Designing an antibody for an acidic patch on methylmalonyl-CoA mutase

A protein surface rich in aspartate, glutamate and glutamine is comfortable in water. To cover it, a binder must replace the hydrogen bonds that water supplies, cope with clustered negative charge and find something to rest against. That is the problem at this site on methylmalonyl-CoA mutase from Alphaproteobacteria, and the binder facing it is an antibody Fv. All structures and binding outcomes here are computed rather than measured.

Target: MRQDEGLTRSVTRVLLVQLGNPVGDEIAQVVARSLRDLGVDVVYGGLQDSLQDIVQAAMQEDVDVVGVQLDSGNALDVSEKIGGQLSGIKVVQLAPNMTVEEAVTVIKEAGA

Starting design: VH: EVQLVESGGGLVQPGGSLRLSCAASGYSISRYGLHWVRQAPGKGLEWIGGIYLRSGKIIFSPKFKGRFTISADTSKNTAYLQMNSLRAEDTAVYYCARMSYVTPDNYWGQGTLVTVSS VL: DIQMTQSPSSLSASVGDRVTITCRASSSEVTNGLHWYQQKPGKAPKLLIYSVSKLQSGVPSRFSGSRSGTDFTLTISSLQPEDFATYYCQQLNGYSTFGQGTKVEIK

Numbering runs sequentially along each chain and follows no antibody scheme. Binder residues are marked VH or VL, and unmarked residues belong to the target. Each mutant is made from the best design so far and compared with it.

Q: Would the antibody bind better or worse after swapping R to G at position 31 and S to R at position 55, both in VH?

A: Neither, it is predicted to be similar. VH G31 gives up a salt bridge to D41 and hydrogen bonds to V11 and R13. Meanwhile VH R55 trades serine's hydrogen bonds to D62 for a salt bridge, and reaches I89 and the M59 backbone. Loss and gain may cancel, and the starting design stays.

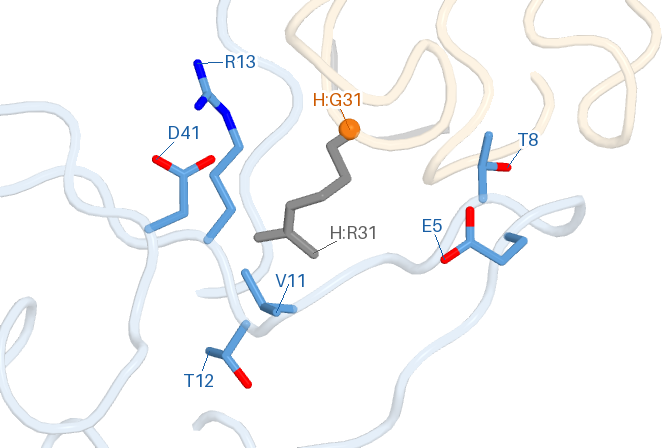
VH R to G at position 31 near target V11, R13 and D41, with the old side chain gray, the new one orange and target residues blue. Each close-up shows one of several predicted models, with close polar atoms joined by dashes; only those that persist from model to model count as bonds in the text.

Q: Tighter, looser or the same with VH S to T at position 55 and VH S to F at position 100?

A: Tighter, by prediction. The serines hydrogen bond to D62 and E61, whereas VH T55 rests on I89 and VH F100 lies against E61. VH R31 also gains a salt bridge to D64. Covering surface may be worth more here than small polar contacts that compete with water. Both swaps are kept and share the credit.

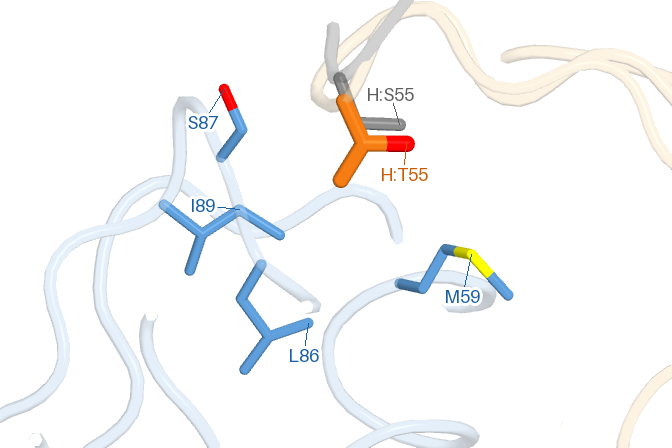
VH S to T at position 55 near target M59 and I89, with the old binder laid onto the new pose.

Q: Do VH T to L at position 55 and VL N to S at position 93 tend to improve or spoil binding?

A: They are predicted to improve it. Threonine reaches only I89, while the longer leucine spans both I89 and M59. VL position 93 only grazes Q56 before and after, so filling this hydrophobic patch is the likelier explanation. Both swaps carry forward.

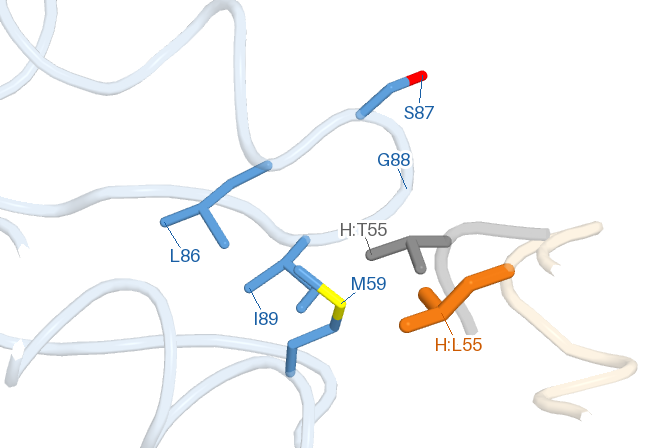
VH T to L at position 55 beside target M59, G88 and I89.

Q: Do VH F to S at position 100 and VL G to P at position 94 compromise recognition?

A: Yes, predicted recognition is badly compromised. VH S100 hydrogen bonds to E61 in place of the ring's contact, but the backbones of VH V102 and VH T103 let go of that glutamate. VL P94 also loses glycine's backbone bond to Q56. Either swap could be responsible, and neither is kept.

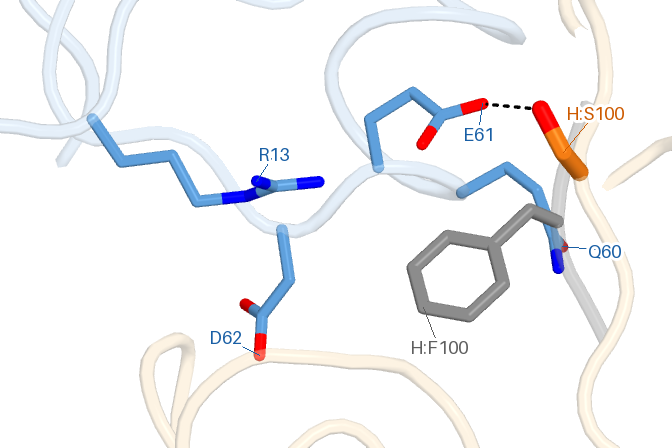
VH F to S at position 100 beside target Q60, E61 and D62.

Q: Do R to E at position 31 and F to L at position 100, both in VH, damage binding?

A: They do, and modelled binding suffers greatly. VH E31 loses the salt bridge to D64 and brings a negative charge near E61 and D62, which probably repel it. VH L100 still touches E61, though it may be a poor substitute for a flat ring. The mutant is dropped.

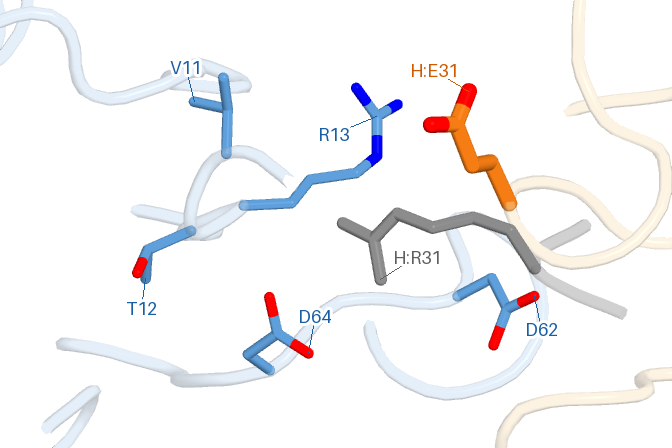
VH R to E at position 31 near target R13, D62 and D64.

Q: What happens to complex formation with VH Y to N at position 52 and VL S to D at position 93?

A: It is predicted to be strongly disfavoured. The tyrosine's packing against Q60 and D62 gives way to a hydrogen bond to D62. VL D93 puts an acid close to D53, and neighbouring VL G94 loses its bond to Q56. Lost packing and repulsion may both contribute, and neither swap survives.

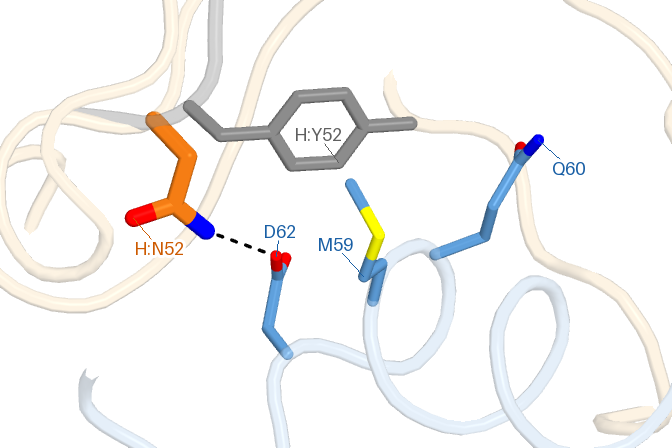
VH Y to N at position 52 beside target M59, Q60 and D62.

Q: Is binding better or worse after VH L to S at position 55 and VH F to S at position 100?

A: Far worse, the prediction says. The serines recover their hydrogen bonds to D62 and E61, but the packing on M59, I89 and E61 goes, as does the salt bridge from VH R31 to D64. This supports the idea that bulk matters at these positions. The best design so far stands.

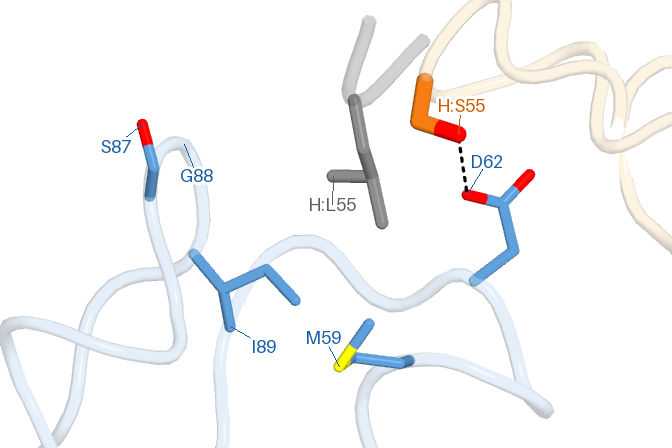
VH L to S at position 55 near target M59, D62 and I89.

Q: What is the verdict on VH Y to W at position 32 with VL L to H at position 92?

A: Much looser, as modelled. VH W32 touches R13 and D62 just as tyrosine does. VL H92 replaces a backbone hydrogen bond to Q60 with side-chain bonding and packing. Bonds from VH G33 to D62 and VL N32 to D49 disappear, but the contacts do not readily explain so large a drop. Both swaps are discarded.

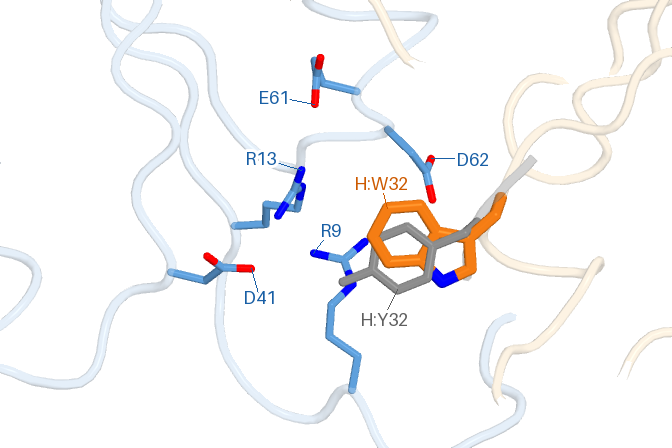
VH Y to W at position 32 near target R13, D41 and D62.

Q: Is binding improved or spoiled by VH T to S at position 103 and VL N to S at position 32?

A: It seems to be neither in the prediction. VH S103 keeps the hydrogen bonds to E61, and VL S32 keeps those to Q48 and D53 while losing D49. Both shed some packing, so the retained polar contacts may be what counts. The design stays as it is.

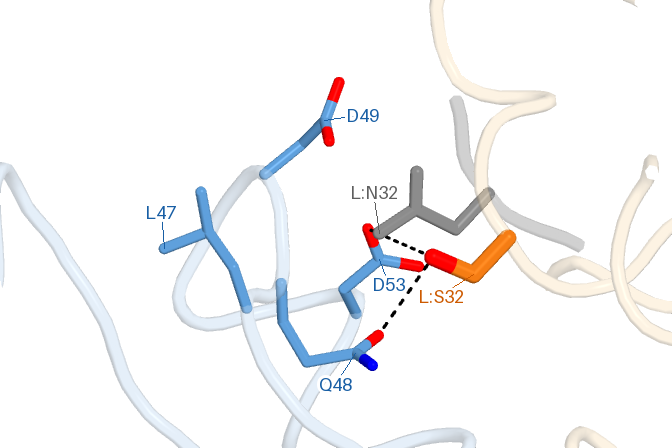
VL N to S at position 32 near target Q48, D49 and D53.

Q: Does recognition suffer with VH L to I at position 55 and VL G to S at position 94?

A: No, predicted recognition is about the same. Isoleucine covers M59 and I89 as leucine does and adds G88, suggesting that the patch accepts either shape. VL S94 loses the backbone bond to Q56 with no evident net cost. Neither swap is adopted.

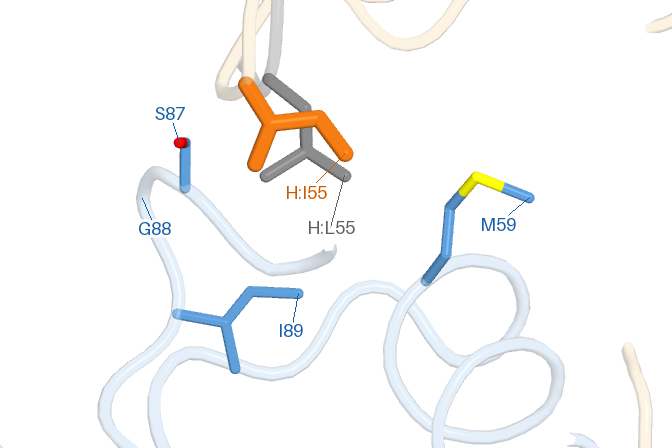
VH L to I at position 55 beside target M59, G88 and I89.

Q: Is binding harmed by Y to F at position 52 and F to S at position 100, both in VH?

A: It is, and computed binding falls sharply. VH F52 stays on Q60 but leaves D62. VH S100 again bonds to E61, while VH T103 loses its hydrogen bonds there. Every mutant that removes VH F100 has fared badly, which implicates the ring, although it has never changed alone. This one is dropped too.

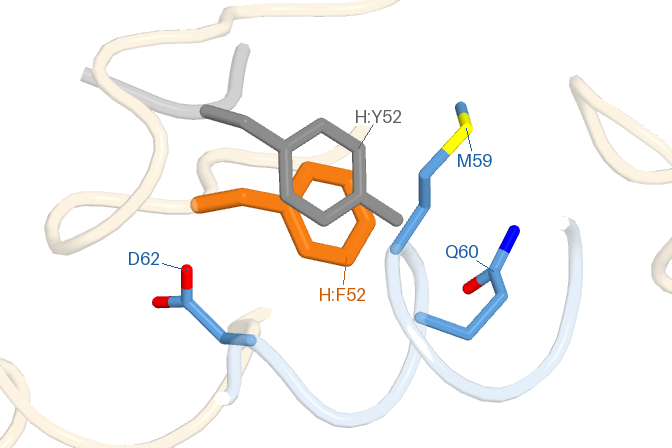
VH Y to F at position 52 beside target M59, Q60 and D62.

Q: How does complex formation respond to VH L to M at position 55 and VH I to T at position 59?

A: It is predicted to be essentially unaffected. Methionine, another sizeable hydrophobic side chain, maintains the contacts with M59 and I89. VH T59 loses only a glancing touch on target M59. The best design so far is unchanged.

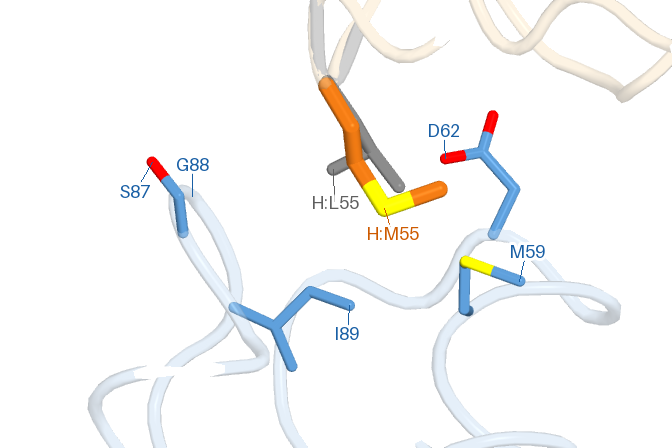
VH L to M at position 55 near target M59, D62 and I89.

Q: Would binding be better or worse after T to G at position 31 and G to P at position 94, both in VL?

A: Better, by prediction. The direct contacts do not explain it, since the swaps remove hydrogen bonds to D53 and Q56 and leave only faint touches. Elsewhere, VH Y32 gains a backbone bond to D62, VH L55 reaches D62 and VH T103 bonds to R13. Glycine loosens a loop and proline stiffens one, so the antibody may settle differently. Both are kept, and the proline now looks less likely to explain its earlier setback alongside VH S100.

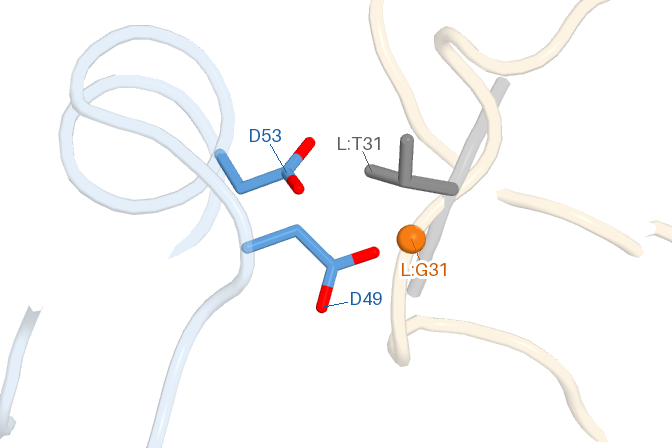
VL T to G at position 31 near target D49 and D53.

Q: Tighter, looser or the same with VH Y to F at position 101 and VL N to Y at position 32?

A: About the same, as computed. VH F101 preserves the packing on Q56, A57 and Q60 and the backbone bond to E61, so the hydroxyl appears dispensable. VL Y32 exchanges a hydrogen bond to the L47 backbone for packing against L47 and D49. Neither carries forward.

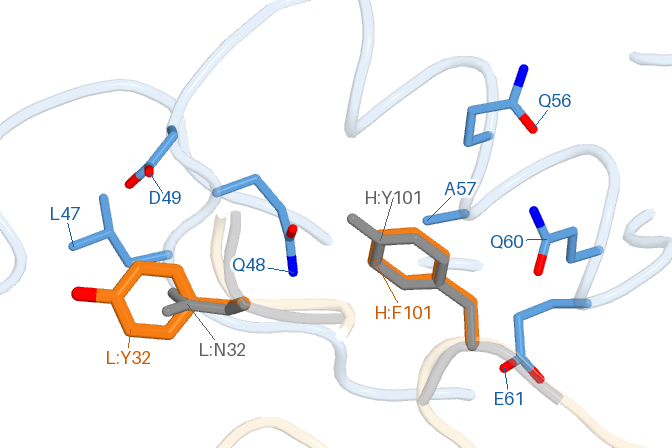
VH Y to F at position 101 and VL N to Y at position 32, with target L47, D49, Q56, A57 and Q60.

Q: Do VH Y to F at position 52 and VL P to Y at position 94 tend to improve or spoil binding?

A: They are predicted to spoil it. Both rings add contact, VH F52 with D62 and VL Y94 with Q56 and M59. However, D62 loses its salt bridge to VH R54 and its bond to the VH Y32 backbone, which may outweigh the extra packing. The mutant is set aside.

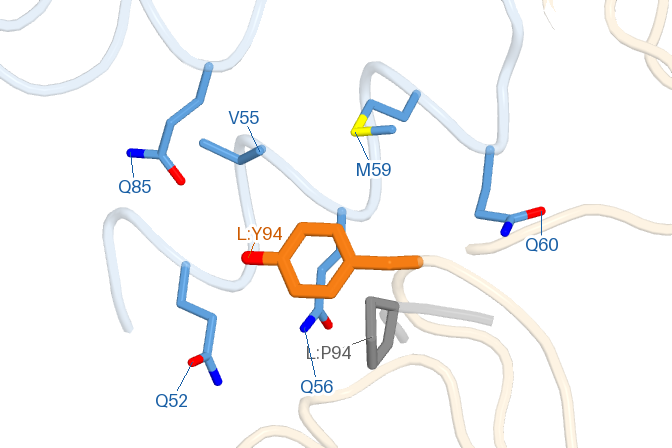
VL P to Y at position 94 near target Q56, M59 and Q60, with the old binder laid onto the new pose.

The best design overall carries VH L55, VH F100, VL G31, VL S93 and VL P94, and is predicted to bind far better than the start.

Final design: VH: EVQLVESGGGLVQPGGSLRLSCAASGYSISRYGLHWVRQAPGKGLEWIGGIYLRLGKIIFSPKFKGRFTISADTSKNTAYLQMNSLRAEDTAVYYCARMFYVTPDNYWGQGTLVTVSS VL: DIQMTQSPSSLSASVGDRVTITCRASSSEVGNGLHWYQQKPGKAPKLLIYSVSKLQSGVPSRFSGSRSGTDFTLTISSLQPEDFATYYCQQLSPYSTFGQGTKVEIK

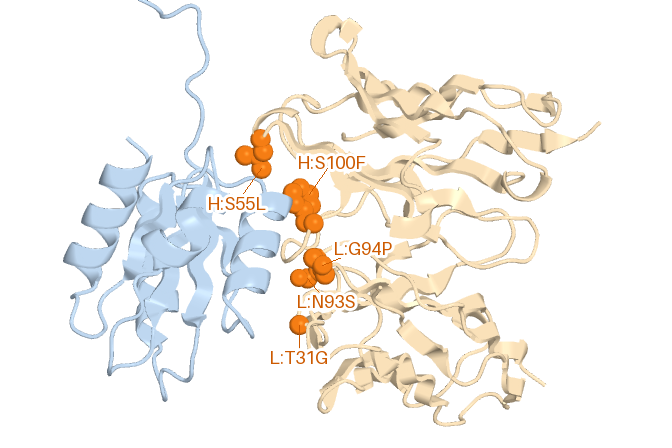
The final complex, with the target pale blue, the binder pale orange and side chains that differ from the start as orange spheres.

For this target, the predictions favour hydrophobic packing set among partners for the acids. VH position 55 does best with leucine, isoleucine or methionine across M59 and I89. VH position 100 appears to want phenylalanine against E61, while the backbone of VH positions 101 to 103 and a small hydroxyl side chain at VH 103 hydrogen bond to that glutamate. An aromatic ring at VH 101 covers Q56, A57 and Q60. VH R31 and VH R54 meet the charge of D62 and D64, and tyrosine remains the safest choice at VH 32 and VH 52.

On VL, the predictions favour glycine at 31 together with proline at 94, leucine at 92 against Q60 and a neutral serine at 93, while position 32 tolerates variety. Since every swap comes with a partner, these preferences are inferences. They argue against placing acids at VH 31 or VL 93, and against trading the bulk at VH 55 and VH 100 for serine's hydrogen bonds.